The target is a DUF3263 domain-containing protein from Actinomycetes. Its site is a largely helical surface that combines exposed arginines with a hydrophobic patch.

Target sequence: MLSAQDRAALDLEARFWHFAGTKEMAIRRELGESPIRHYQRVVRLLGDPEAIAYAPMTCARLRAVLERRQRRVA

Starting antibody Fv: VH: DVQLQESGPSLVKPSQTLSLTCSVTGDSVTSDSWSWIRKFPGNRLEYMGYVSSNGNTVYNPSLKSRISITRDTSKNQYYLDLNSVTTEDTATYYCANDDGEYWGQGTLVTVSA VL: DIVLTQSPATLSVTPGNSVSLSCRASQSVLFFFHWYQQKSHESPRLLIKAVSTRESGIPSRFSGSGSGTDFTLSINSVETEDFGMYFCQQAYTDIGTFGGGTKLEIK

Folding the sequences together gives this model.
């Protein structure tokens, strides 16, 4: 079962973010977590069937972003 | 600018509780996650745990029965309590925000009879 | 626990030369990987977050690279102020772990 914090993290990721700095400020203010802890939560949620059912388009987009980032870093 | 300062005793006897304070200025203790890290003789770093801005705590399993991290929002401080110390707890203790951007200067705590 | 193995343990270099420090994780940590510097009598200083992103105020001679399990910190044209300890850290798990450190010293 998704926690309220899990759903809030996915809802924040569903929004459009023009700038990373603005997103990170929102993570701190709205979710009460550091950006690093938030991204740990997001990565865990991408493997959770309940998170995928809750926000399928957001999870699909985030998986694609993660895959691209891993290719660039390598 | 955010600044962190550790305070507390430099010498603690075995079996006692090690209690440290981190004073935070330039940011609210409720606006970030705050951690304790220690450095043993021989340059080994150990992440001890954190308290989130929501007040939730996560502790290193190796310490879970002995460690407590708390905060006082009115004083803008957070605290480490480590129970039942032994000489193996001798280390320099640091407070830091959890992303590692800001660190206190560190305080050496020696556990000795 | 995820074990981080840093090599070499000690690296002697003449100022002006370039070096690379290695850190290997026992399992993938994705991009949850950071580098810290610690000079004598100072606190750790975050250099590089998320594999390759320099923290604000860090000179461009520092760069990070790698992926998954193998990570490298590069210092181009080492300056005298760069000598000290370097630690890698994984933050993939809630309780992150640190490598054993590499001492960068003057040759």
């Amino acid at each position: 079962m998704l926690s309220a914090q899990d759903r809030a993290a996915l809802d924040l990721e569903a929004r459009f973010w023009h700038f990373a700095g603005t997103k990170e400020m929102a993570i701190r203010r709205e979710l009460g977590e550091s950006p690093i802890r938030h991204y740990q939560r997001v990565v865990r949620l991408l493997g959770d069937p309940e998170a995928i059912a809750y926000a399928p388009m957001t999870c699909a987009r985030l998986r694609a972003v993660l895959e691209r980032r891993q290719r660039r870093v390598a | 600018d955010v600044q962190l300062q550790e305070s507390g005793p430099s010498l603690v006897k075995p079996s006692q509780t090690l209690s440290l304070t981190c004073s935070v200025t330039g940011d609210s203790v409720t606006s970030d996650s705050w951690s304790w890290i220690r450095k043993f003789p021989g340059n080994r770093l150990e992440y001890m745990g954190y308290v989130s801005s929501n007040g939730n705590t996560v502790y290193n399993p190796s310490l879970k029965s002995r460690i407590s991290i708390t905060r006082d929002t009115s004083k803008n401080q957070y605290y480490l309590d480590l129970n039942s110390v032994t000489t193996e707890d001798t280390a320099t203790y640091y407070c830091a925000n959890d992303d590692g951007e800001y660190w206190g200067q560190g305080t050496l705590v020696t556990v000795s009879a | 626990d995820i074990v981080l193995t840093q090599s070499p343990a000690t690296l002697s270099v003449t100022p002006g030369n370039s070096v690379s420090l290695s850190c290997r994780a026992s399992q993938s940590v994705l991009f949850f990987f950071h580098w810290y510097q610690q000079k004598s009598h100072e606190s750790p200083r975050l250099l590089i977050k998320a594999v390759s992103t320099r923290e604000s105020g860090i000179p461009s001679r520092f760069s990070g690279s790698g992926s998954g399990t193998d990570f490298t910190l590069s210092i181009n044209s080492v300056e005298t102020e760069d000598f000290g300890m370097y630690f890698c850290q994984q933050a993939y798990t809630d309780i992150g772990t640190f490598g054993g450190g590499t001492k960068l010293e003057i040759k």

All complexes were modeled, so the structures and binding outcomes are predictions rather than measurements. Numbering is sequential along each chain, and residues without a heavy-chain or light-chain label belong to the target.

The first mutant combined light-chain F31S and T93I. The phenylalanine had rested against L66 and R69, and the threonine backbone had hydrogen-bonded to Q40. The result was a predicted loss. No reliable pose emerged, though serine plausibly left the hydrophobic patch uncovered.

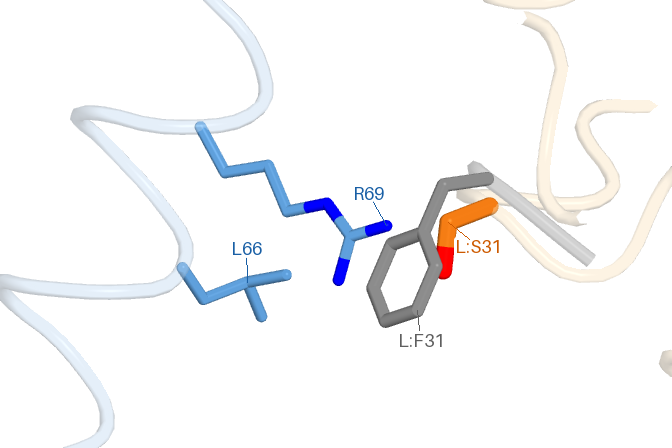
Light-chain F31S is overlaid on the parent pose near L66 and R69, with the old side chain gray, the new one orange and target residues blue. Here and below, any dashes link polar atoms that lie close in one sampled model; the text counts only contacts that most of the models share.

Next came heavy-chain S53N and D98E with light-chain F31Y. The old residues had contacted G32, formed a salt bridge with R37, and touched L66 and R69, respectively. A loss was predicted. The complex was too uncertain to show which of these conservative replacements was responsible.

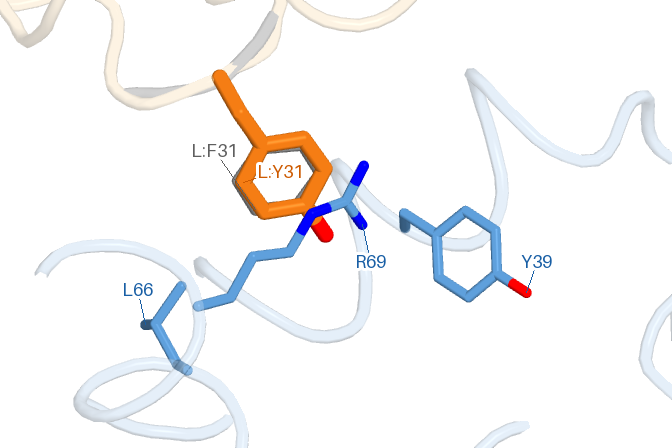
Light-chain F31Y is overlaid on the parent pose beside Y39, L66 and R69.

Heavy-chain D98L and D99V were tried with light-chain V51L. The first aspartate had paired with R37, the second had paired with R28 while contacting S34 and I36, and the valine had touched V73. This mutant gave a predicted loss and could not be placed reliably. Removing two acids that faced arginines was the likely cost.

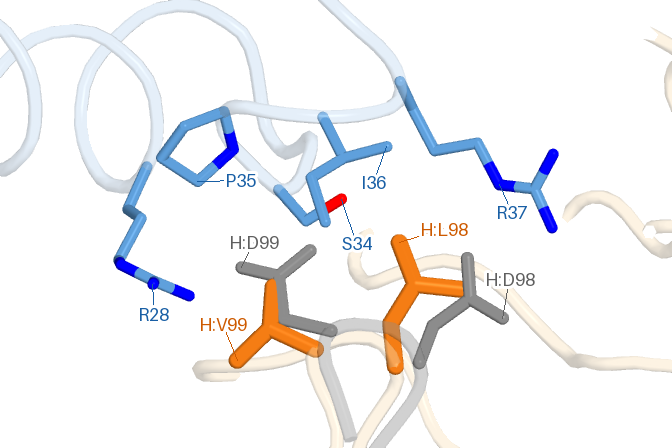
Heavy-chain D98L and D99V are overlaid on the parent pose near R28, S34, I36 and R37.

Still on the starting sequence, heavy-chain S33K joined light-chain L30W and A91Q. The serine had grazed S34, the leucine had touched V43, and the alanine backbone had bonded to Q40. A predicted gain made this the parent sequence.

The lysine formed a salt bridge with E33 and lay against R37, the tryptophan in CDR-L1 spanned V43, L66, E67 and Q70, and the glutamine kept the backbone bond. Light-chain S28 and F31 also gained contacts, while heavy-chain D32 lost its bridge to R28 and heavy-chain Y47 its bond to R37. The new charge pair and wider packing may both have helped.

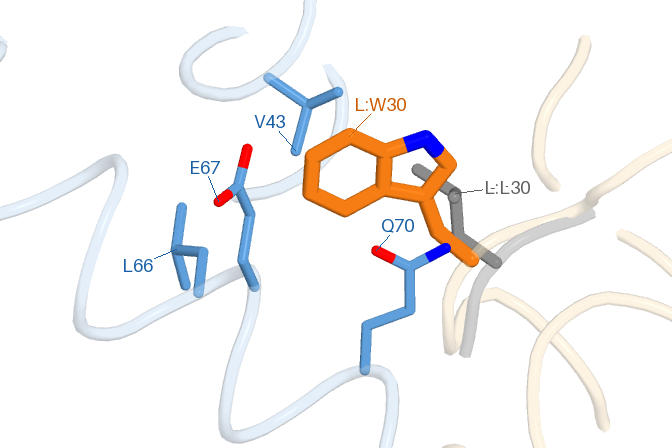
Light-chain L30W is shown with V43, L66, E67 and Q70.

Light-chain S28D and F31L altered a serine that had bonded to Q70 and a ring that had touched Y39, L66, R69 and Q70. The predicted loss was large, with no dependable pose. Leucine may have covered the patch less well than the ring, though the added charge could also have mattered.

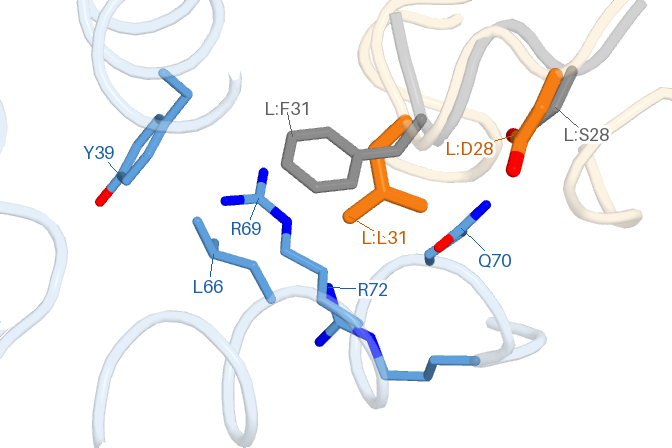
Light-chain S28D and F31L are overlaid on the parent pose near Y39, L66, R69 and Q70.

Heavy-chain D99E was combined with light-chain W30Y and Y92F. The aspartate had engaged R28 and S34, the tryptophan had covered the patch around V43 and L66, and the tyrosine backbone had bonded to Q40. A large predicted loss followed. Without a trustworthy model, the contacts offered no explanation.

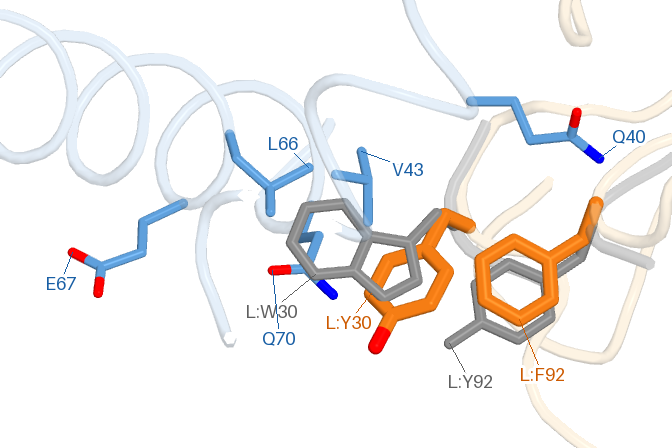
Light-chain W30Y and Y92F are shown with Q40, V43, L66, E67 and Q70.

Light-chain F32Y and D94Q changed a ring lying against Y39, Q40 and V43, and an aspartate holding R37 by a salt bridge and a backbone bond. Modeling returned a large loss and no settled pose. The added hydroxyl may have fitted poorly, but its effect was not isolated.

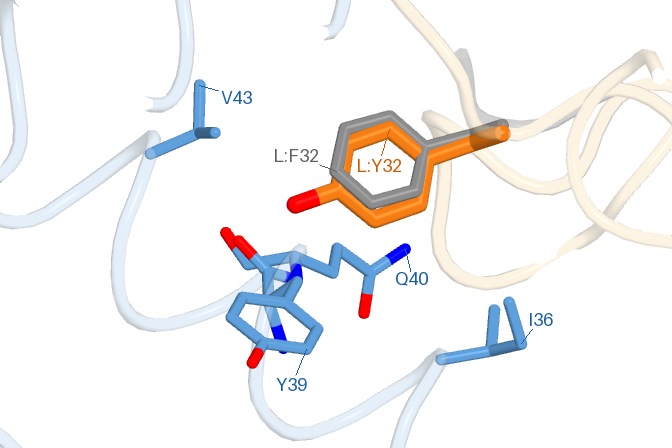
Light-chain F32Y is overlaid on the parent pose beside I36, Y39, Q40 and V43.

Light-chain W30M and E55M replaced the tryptophan over V43, L66, E67 and Q70, and a CDR-L2 glutamate with no lasting target contact. The pair produced a large predicted loss. Its placement was uncertain, but flexible methionine was plausibly a poor substitute for a broad ring.

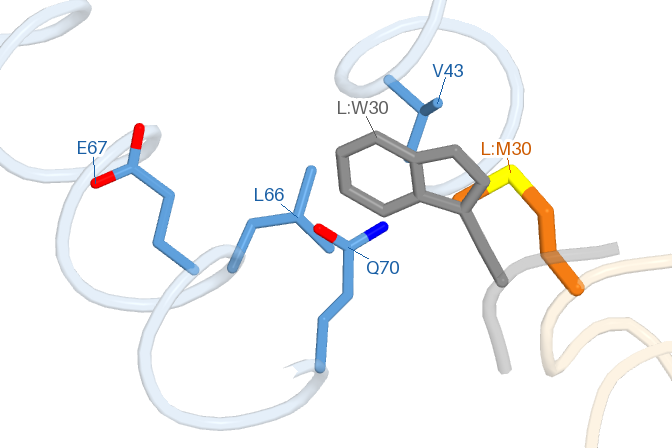
Light-chain W30M is shown with V43, L66, E67 and Q70.

Heavy-chain D99E returned alongside light-chain D94I. The former aspartate had engaged R28 and S34, and the latter R37. The prediction was a gain, and the mutant became the parent sequence.

Glutamate kept the R28 salt bridge and rested against S34. Isoleucine kept the backbone bond to R37 without the salt bridge, suggesting that this charge was dispensable. Heavy-chain Y50 lost its contact with R37 and light-chain Y92 its bond to Q40, so the contacts did not readily explain the gain.

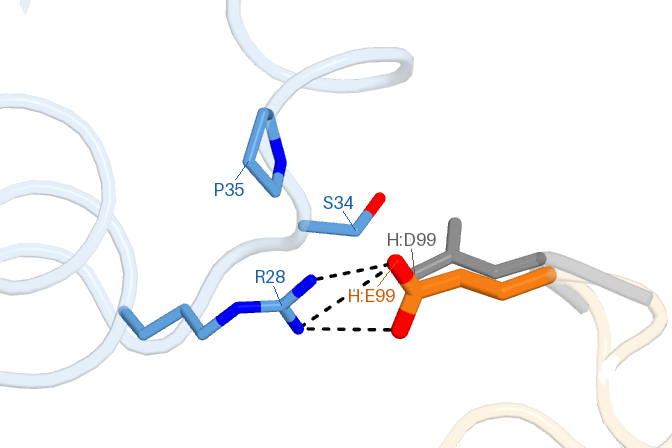
Heavy-chain D99E is shown with R28, S34 and P35.

Light-chain T93A and I94N changed CDR-L3 residues whose backbones had bonded to Q40 and R37. A large loss was predicted, with no reliable pose. Both old side chains were beta-branched and may have helped shape the loop for those bonds, although aspartate had earlier served at the second position.

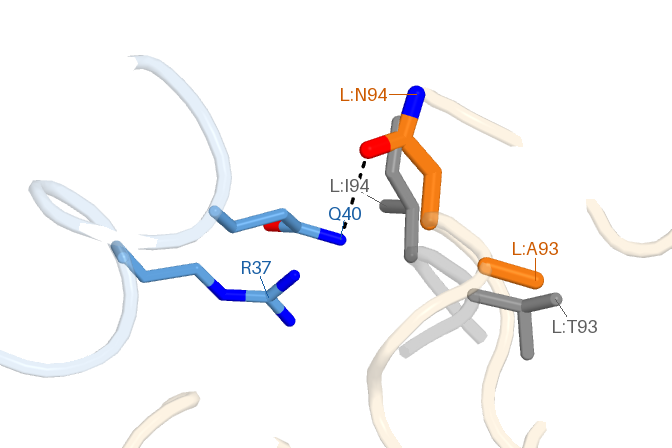
Light-chain T93A and I94N are shown with R37 and Q40.

In light-chain F32L and Y92F, the old phenylalanine had touched Y39, Q40 and V43, while the tyrosine had only brushed Q40 and V43. This brought a predicted gain, and both replacements entered the parent sequence. Leucine retained Y39 and Q40, the new phenylalanine settled against V43, and light-chain Q91 reached I36. The two replacements may have shared the nonpolar surface more effectively.

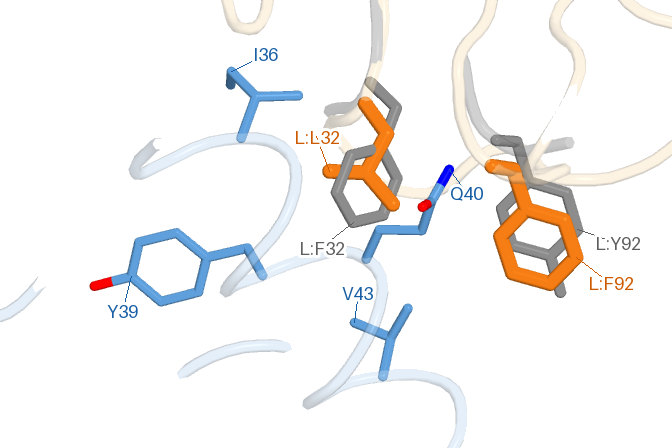
Light-chain F32L and Y92F are shown with I36, Y39, Q40 and V43.

Light-chain W30Y was then paired with light-chain T93V. The tryptophan had still covered V43, L66, E67 and Q70, and the threonine backbone had bonded to Q40. The outcome was a large predicted loss without a dependable complex. Valine resembles threonine in shape, so the missing hydroxyl was one possible cause.

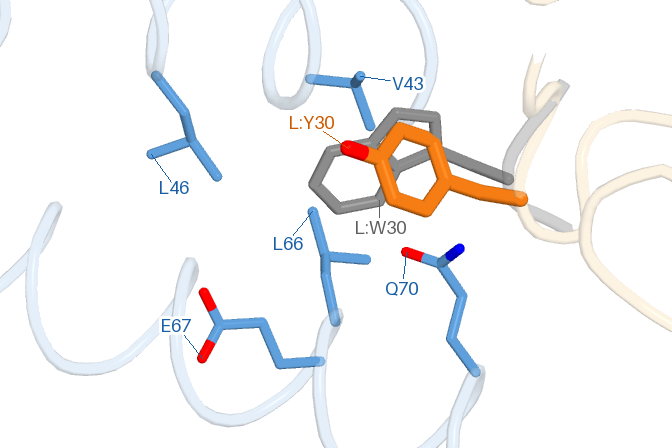
Light-chain W30Y is shown with V43, L46, L66, E67 and Q70.

Another mutant put light-chain W30Y, over the same patch, with heavy-chain S52D and V58E, at CDR-H2 positions that had made no persistent contact. It yielded a predicted gain and became the parent sequence.

Tyrosine kept V43, L66 and Q70 but not E67, and neither acid made a stable contact. Heavy-chain Y50 regained R37, light-chain L32 reached V43, and light-chain K49 no longer sat near the like-charged R28. Longer-range attraction to the site's arginines may have helped. Tyrosine was evidently tolerated here, so its earlier losses probably depended on the accompanying replacements.

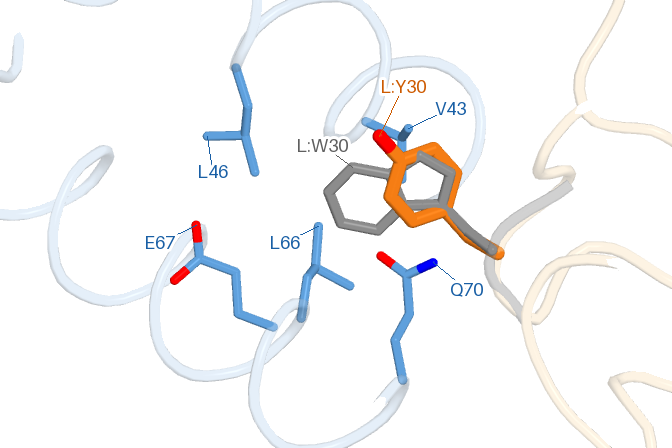
Light-chain W30Y is shown among V43, L46, L66, E67 and Q70.

Light-chain Y30Q, Q91T and T93E came next. The tyrosine had covered V43, L66 and Q70, the glutamine had touched I36, and both the glutamine and threonine backbones had bonded to Q40. The predicted loss was large.

The CDR-L3 contacts survived, but the new glutamine only skimmed the patch. Heavy-chain E99 lost its R28 salt bridge while gaining bonds to S34 and I36. The missing ring and charge pair were the likely costs.

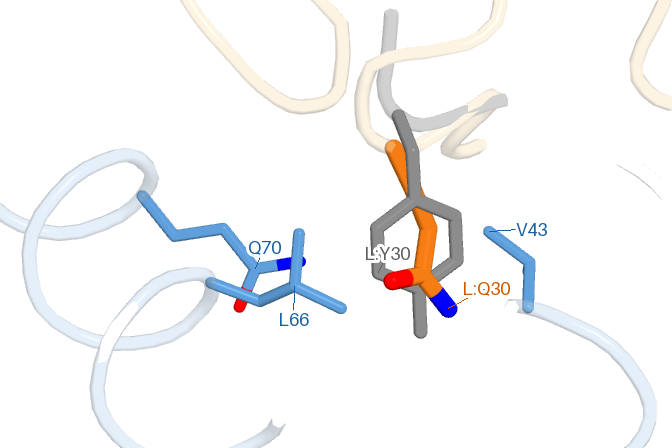
Light-chain Y30Q is shown with V43, L66 and Q70.

Heavy-chain K33D and light-chain Q91F replaced the lysine paired with E33 and the glutamine contacting I36 and Q40. They led to a large predicted loss.

Phenylalanine preserved the glutamine's contacts, whereas aspartate bonded to S34 and left E33 without that partner. R28 switched from heavy-chain E99 to heavy-chain D32, light-chain Y30 lost Q70, and light-chain H34 lost I36. The charge reversal was the likelier cause, though the bulkier ring could have contributed.

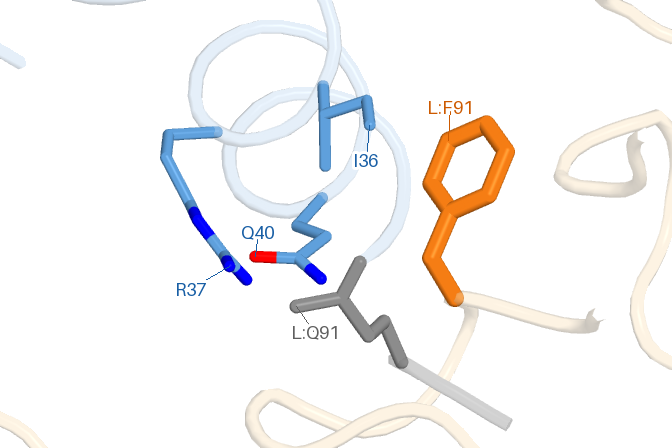
Light-chain Q91F is shown with I36, R37 and Q40.

The best design carried heavy-chain S33K, S52D, V58E and D99E with light-chain L30Y, F32L, A91Q, Y92F and D94I. It showed a large predicted gain over the start, with a confidently modeled interface.

Final sequence: VH: DVQLQESGPSLVKPSQTLSLTCSVTGDSVTSDKWSWIRKFPGNRLEYMGYVDSNGNTEYNPSLKSRISITRDTSKNQYYLDLNSVTTEDTATYYCANDEGEYWGQGTLVTVSA VL: DIVLTQSPATLSVTPGNSVSLSCRASQSVYFLFHWYQQKSHESPRLLIKAVSTRESGIPSRFSGSGSGTDFTLSINSVETEDFGMYFCQQQFTIIGTFGGGTKLEIK

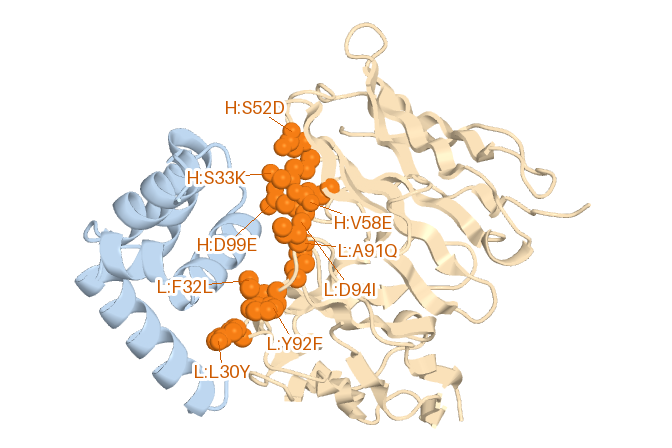
The final complex is shown with the target pale blue, the binder pale orange and side chains changed from the start as orange spheres.

The predictions favored a heavy chain that matched the site's charges, with lysine at position 33 facing E33 and acids at 98 and 99 facing R37 and R28. On the light chain, they favored aromatic rings at 30 and 31 over Y39, V43 and L66, supported by leucine at 32 together with phenylalanine at 92. Light-chain positions 91, 93 and 94 held Q40 and R37 through backbone bonds, with glutamine, threonine and isoleucine in the best design.

Since replacements always came in groups, each single preference remained an inference. With that caution, the predictions argued against making the CDR-H3 acids hydrophobic, reversing the charge of heavy-chain K33, giving up the ring at light-chain position 30, or replacing light-chain F31 or T93.